# Designing a nanobody against a peptidase M23 protein

The target is a peptidase M23 domain-containing protein from Pseudomonadota.

Target sequence: MPAAVSAKGWRWPAQGQLIGRFVAGDPKRQGIDIAGNAGQPVLAAADGVVVYSGAGLVGYGELIIVKHSDEWLSAYAHNRRRLVGEGAQVKAGQQIAELGRTGTSRDMLHFEVRRNGKPVDPLQVLPPP

Starting nanobody, numbered sequentially: QVQLAETGGGLVQPGGARTLSCAASESLDNLLFMGWYRQAPGKPRELVAEILRNGKTTYGDSLKGRFTISRDNAANTVNLQMNNLAPEDTALYYCNANVIFRRFGGKYWGQGTQVTVSS

Every structure and binding outcome here is computed rather than measured.

## Step 1: L32I and R102L

Keep or toss this pair, binding-wise?

Result: Toss; predicted binding worsens. In the binder's CDR1, L32 rests on the target's V51, Y52 and I65, but isoleucine, branching nearer the backbone, misses I65. In CDR3, R102 lies against the target's Y60, which leucine only grazes. Either loss could be responsible.

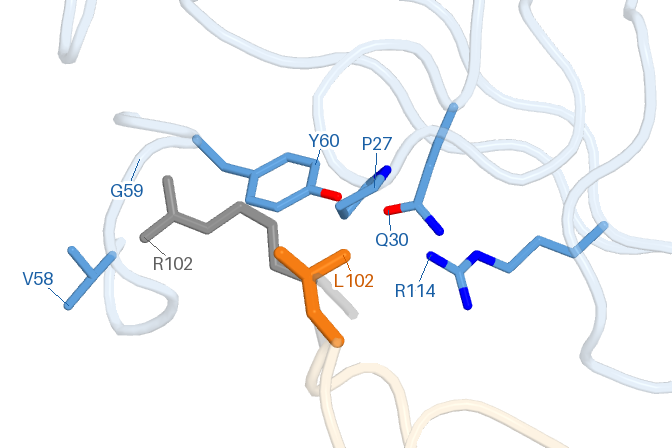
R102L near the target's Q30, Y60 and R114, with the old side chain gray, the new one orange and target residues blue. Dashes in these pictures mark polar contacts in a single prediction; the discussion ignores those that don't recur across predictions.

## Step 2: L32N and N54S

What's the binding outcome of these mutations?

Result: A predicted reduction. Polar N32 loses the hydrophobic patch that leucine covered. In CDR2, N54 hydrogen-bonds to the backbone of the target's E86. Serine still bonds to that residue, but the pose shifts and the binder's R53 loses its salt bridge to it.

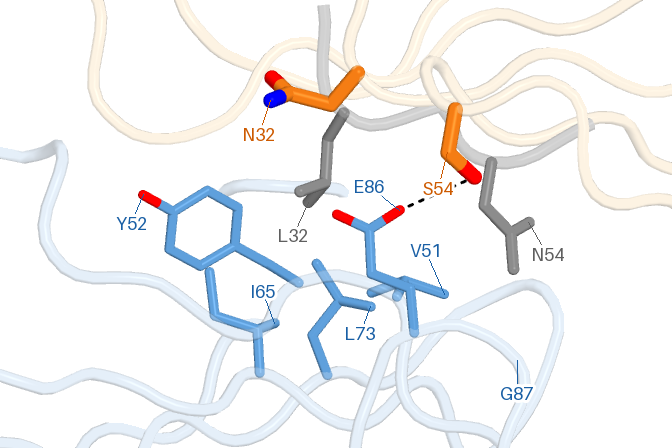
L32N and N54S beside the target's V51, Y52, I65 and E86.

## Step 3: L52V and F104Y

Would these tighten or loosen the grip on the target?

Result: Loosen it greatly, the prediction says. In CDR2, valine settles against the target's V51, which leucine only brushed. In CDR3, F104 has no stable contact and tyrosine hardly reaches the target. The binder's F101 even gains packing, so the contacts don't explain the drop.

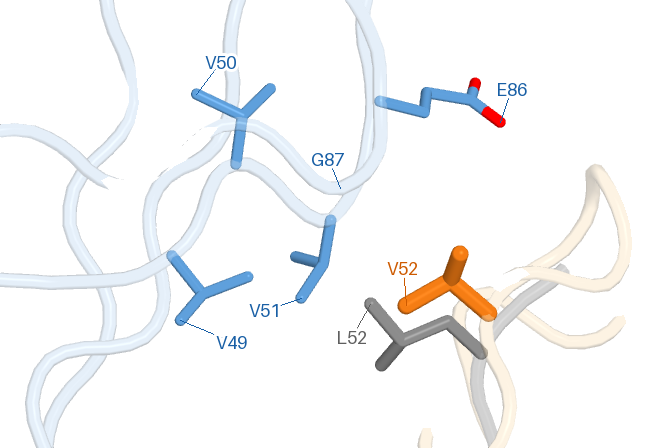
L52V near the target's V49, V50 and V51.

## Step 4: F33L and N54Q

Are these two worth keeping?

Result: No; predicted binding worsens sharply. The ring of CDR1's F33 lies on the target's V51, K67 and L73. Leucine offers less surface, and glutamine lengthens the side chain that bonds to the target's E86. Either could spoil the fit, but no reliable pose emerges to check.

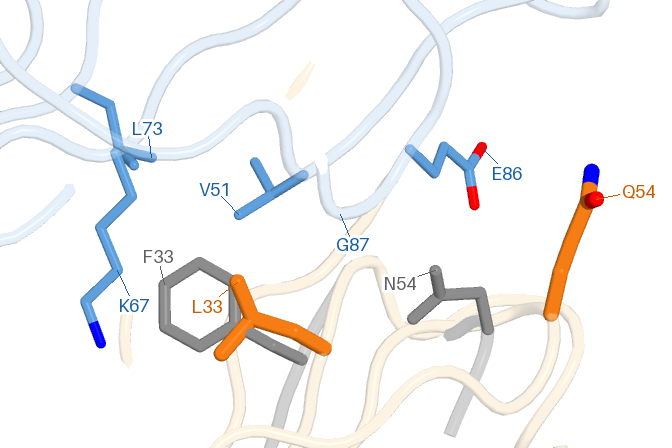
F33L and N54Q with the target's V51, K67, L73 and E86.

## Step 5: E50K, R53I and I100F

What do these three do to binding?

Result: A large predicted reduction. The mutant cannot be placed with confidence. In the baseline, CDR2's E50 and R53 form salt bridges with the target's K67 and E86, while CDR3's I100 contacts the target's L57, I65 and R114. Reversing one charge and removing another plausibly hurts, and the bulkier F100 cannot be judged separately.

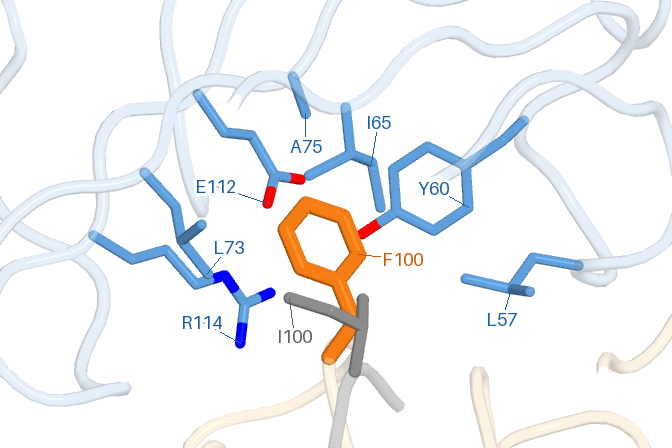
I100F among the target's L57, Y60, I65 and R114.

## Step 6: F33K, N54Q and K56P

Does the grip get tighter or looser?

Result: Much looser, by prediction. Again the pose is uncertain. Lysine replaces a ring with a positive charge beside the target's K67, and glutamine alters the contact with its E86. Proline cannot supply the hydrogen bond from CDR2's K56 to the target's G87 backbone. Any of these could contribute.

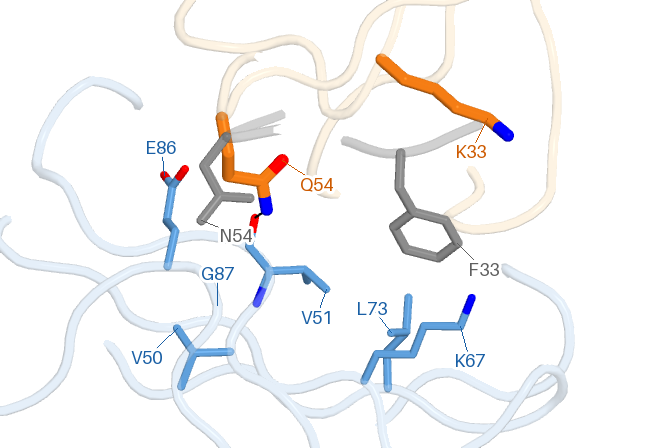
N54Q and F33K with the target's V51, K67, L73 and E86.

## Step 7: N98M and F101L

Keep or toss these CDR3 mutations?

Result: Keep; predicted binding improves, making this the baseline. N98 has no lasting contact, whereas the longer, nonpolar methionine reaches the target's L73 and G117. F101 only skims the target's R114, and leucine holds no contact. Methionine's packing is the likelier explanation, though it is not tested alone.

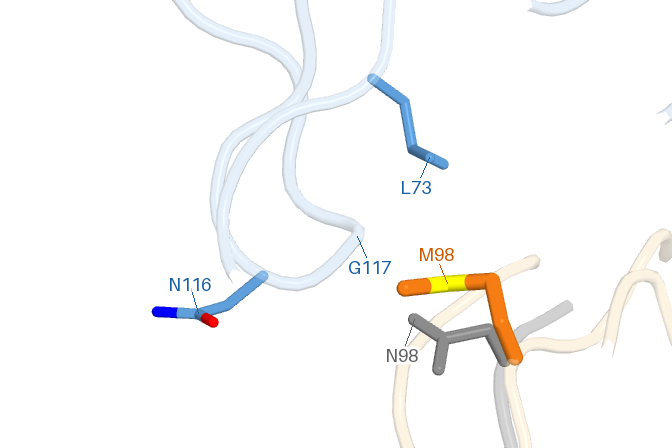
N98M beside the target's L73, N116 and G117.

## Step 8: R103E and K107D

How does binding respond to these CDR3 charge reversals?

Result: With a large predicted reduction. Residue 103 stays at the edge of the interface either way. K107, however, forms a salt bridge and a hydrogen bond with the target's D70. Aspartate loses both and may repel D70, which also loses its bond to the binder's framework residue Y37.

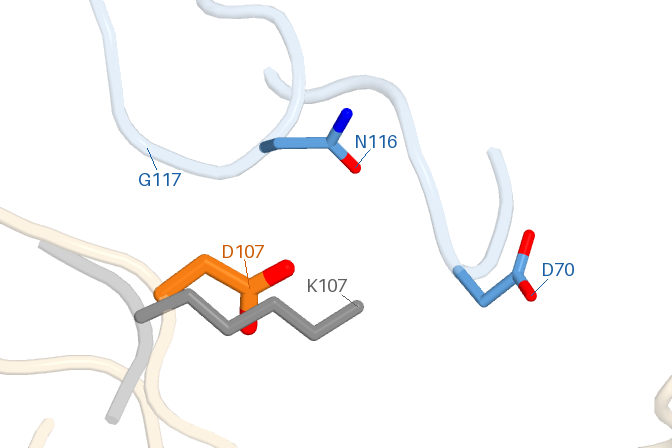
K107D near the target's D70 and N116.

## Step 9: F33W and F104G

Would this pair tighten or loosen the hold?

Result: Tighten it, in the model, so both enter the baseline. Tryptophan covers the same target residues as phenylalanine: V51, K67 and L73. Neither F104 nor glycine holds a contact, but the binder's M98 and K107 make new ones with the target's N116. A broader ring or a more flexible CDR3 could explain the gain.

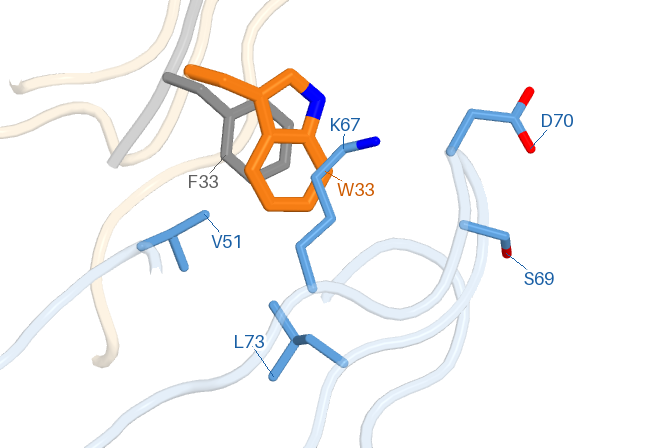
F33W against the target's V51, K67 and L73.

## Step 10: W33Y, I100F and L101E

Should these three stay or go?

Result: Stay; predicted binding improves, and the baseline takes all three. Tyrosine preserves tryptophan's contacts. In the previous baseline, I100 touches the target's Y52 and L57, while L101 has moved onto its L57, Y60, I65 and R114. Now F100 covers those four plus A75, and E101 bonds through its backbone to R114.

A ring seems to suit this largely hydrophobic patch. I100F also appears in step 5, which suggests the CDR2 mutations were the trouble there.

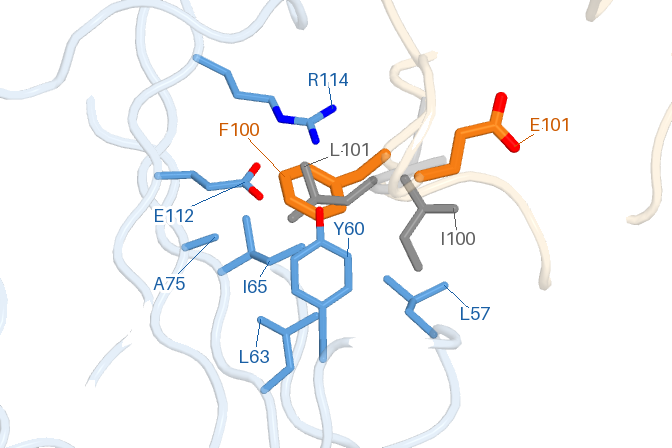
I100F and L101E with the target's L57, Y60, I65, A75 and R114.

## Step 11: N54D, F100D and G104P

What's the outcome for binding here?

Result: A steep predicted reduction. No dependable pose is found. Aspartates replace the asparagine beside the target's acidic E86 and the ring on its hydrophobic patch, both chemically poor matches. Proline stiffens CDR3 where G104's backbone now bonds to the target's R114. Their effects cannot be separated.

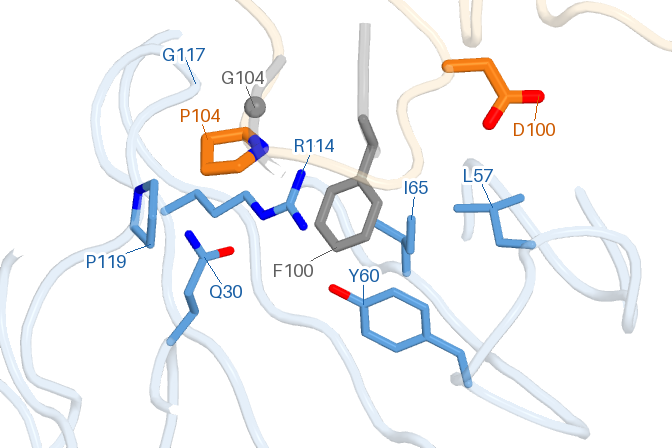
F100D and G104P near the target's L57, Y60, I65 and R114.

## Step 12: L52S, N54L and R102Y

Do these firm up the grip or relax it?

Result: They are predicted to relax it. S52 trades packing on the target's V51 for a hydrogen bond to its E86. L54 still touches E86 but bonds through its own backbone, lacking asparagine's amide. Y102 keeps arginine's packing on the target's G59 and Y60 but loses hydrogen bonds to Q30 and G59. The new contacts apparently fail to compensate.

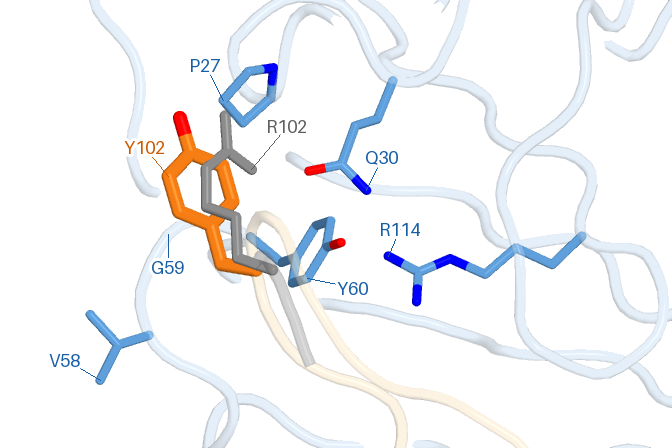
R102Y beside the target's Q30, G59 and Y60.

## Step 13: Y33L and G106P

Is this pair one to keep or toss?

Result: Toss; predicted binding worsens greatly. Leucine retains only the target's K67, losing V51 and L73, consistent with a need for a ring here. CDR3's residue 106 makes little contact before or after, but proline may distort the loop: the binder's G104 loses its bond to the target's R114.

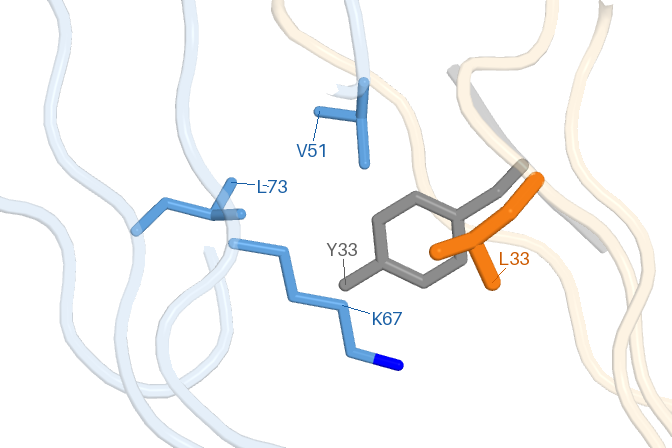
Y33L with the target's V51, K67 and L73.

## Step 14: R53K and G104K

What becomes of binding with these two lysines?

Result: A large reduction is predicted. R53 lies on the target's Y52 and pairs with its E86. Lysine keeps the charge but loses both interactions, perhaps for lack of arginine's long reach and flat tip. K104 also gives up glycine's backbone bond to the target's R114.

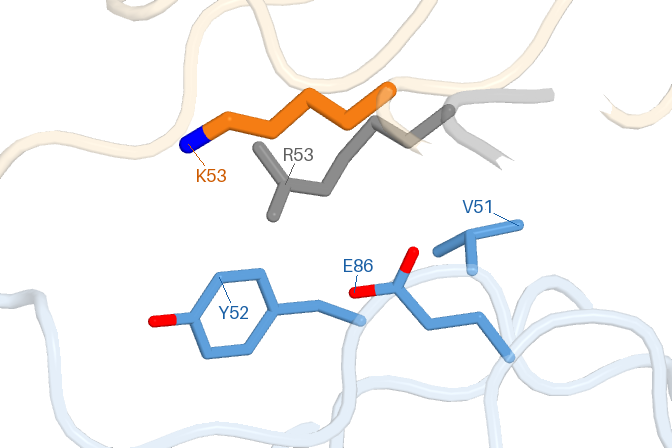
R53K near the target's Y52 and E86.

## Step 15: R53W, F100I and R102K

Would these strengthen or weaken the hold?

Result: Weaken it markedly, according to the model. W53 still contacts the target's Y52 and E86, but a hydrogen bond replaces the salt bridge. I100 picks up the target's L73 while losing L57, Y60 and A75, and K102 loses arginine's hold on the target's G59. The cost may be shared.

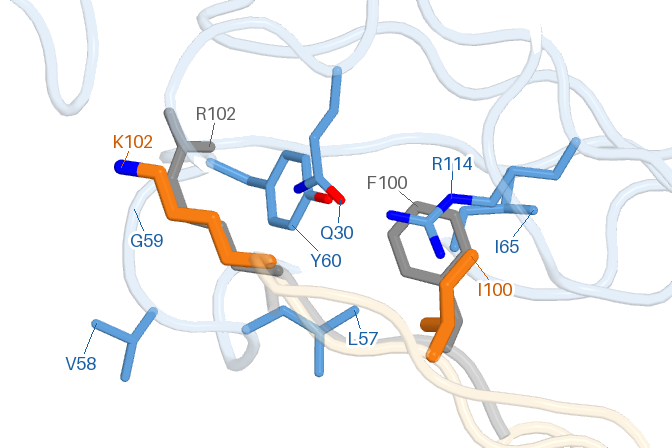
F100I and R102K with the target's L57, G59, Y60, I65 and R114.

## Step 16: N54L and G104S

Keep or toss, as far as binding goes?

Result: Toss; predicted binding worsens. As in step 12, L54 stays against the target's E86 but cannot make asparagine's side-chain bond to its backbone. S104 loses the bond to the target's R114, hinting that this loop shape depends on glycine's flexibility.

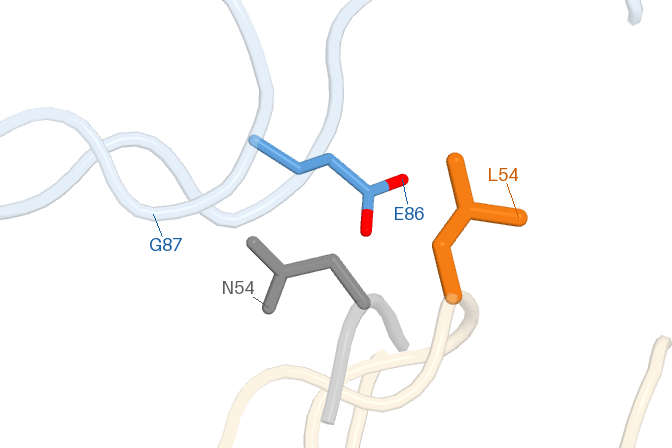
N54L beside the target's E86 and G87.

## The resulting design

The best design comes from step 10 and differs from the start by F33Y, N98M, I100F, F101E and F104G. Its predicted binding is far better, with a confidently modelled interface.

Final sequence: QVQLAETGGGLVQPGGARTLSCAASESLDNLLYMGWYRQAPGKPRELVAEILRNGKTTYGDSLKGRFTISRDNAANTVNLQMNNLAPEDTALYYCNAMVFERRGGGKYWGQGTQVTVSS

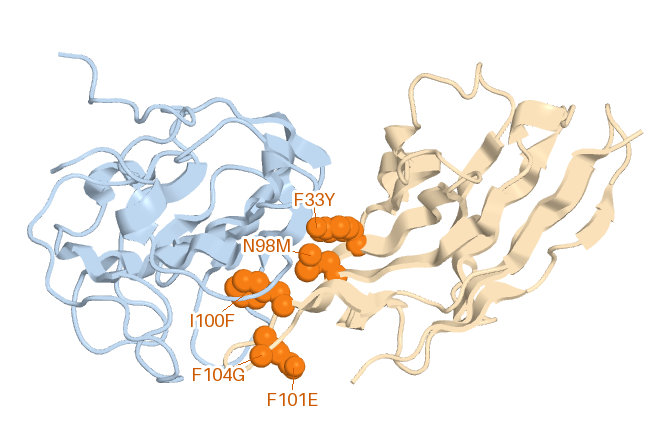
The final complex, with the target pale blue, the binder pale orange and side chains that differ from the start as orange spheres.

## What this target wants

Because mutations are always tested together, these preferences are inferences. The predictions favor hydrophobic coverage of the target's strands: leucine at binder position 32 on V51, Y52 and I65, an aromatic ring at 33 on V51, K67 and L73, and methionine at 98 on L73. They also favor phenylalanine at 100, alongside E101, spanning the target's L57, Y60, I65, A75 and R114.

Around that core, they favor matched polar partners. The binder's E50 pairs with the target's K67, R53 and N54 with E86, K56 with G87, Y37 and K107 with D70, and R102 with Q30 and G59. Glycine at binder position 104 appears to help CDR3 bond to the target's R114.

The predictions argue against losing the ring at 33, putting charge in place of core packing, reversing salt-bridge charges, and placing prolines in the contacting loops. Even conservative swaps, such as arginine to lysine, appear in designs predicted to bind less well.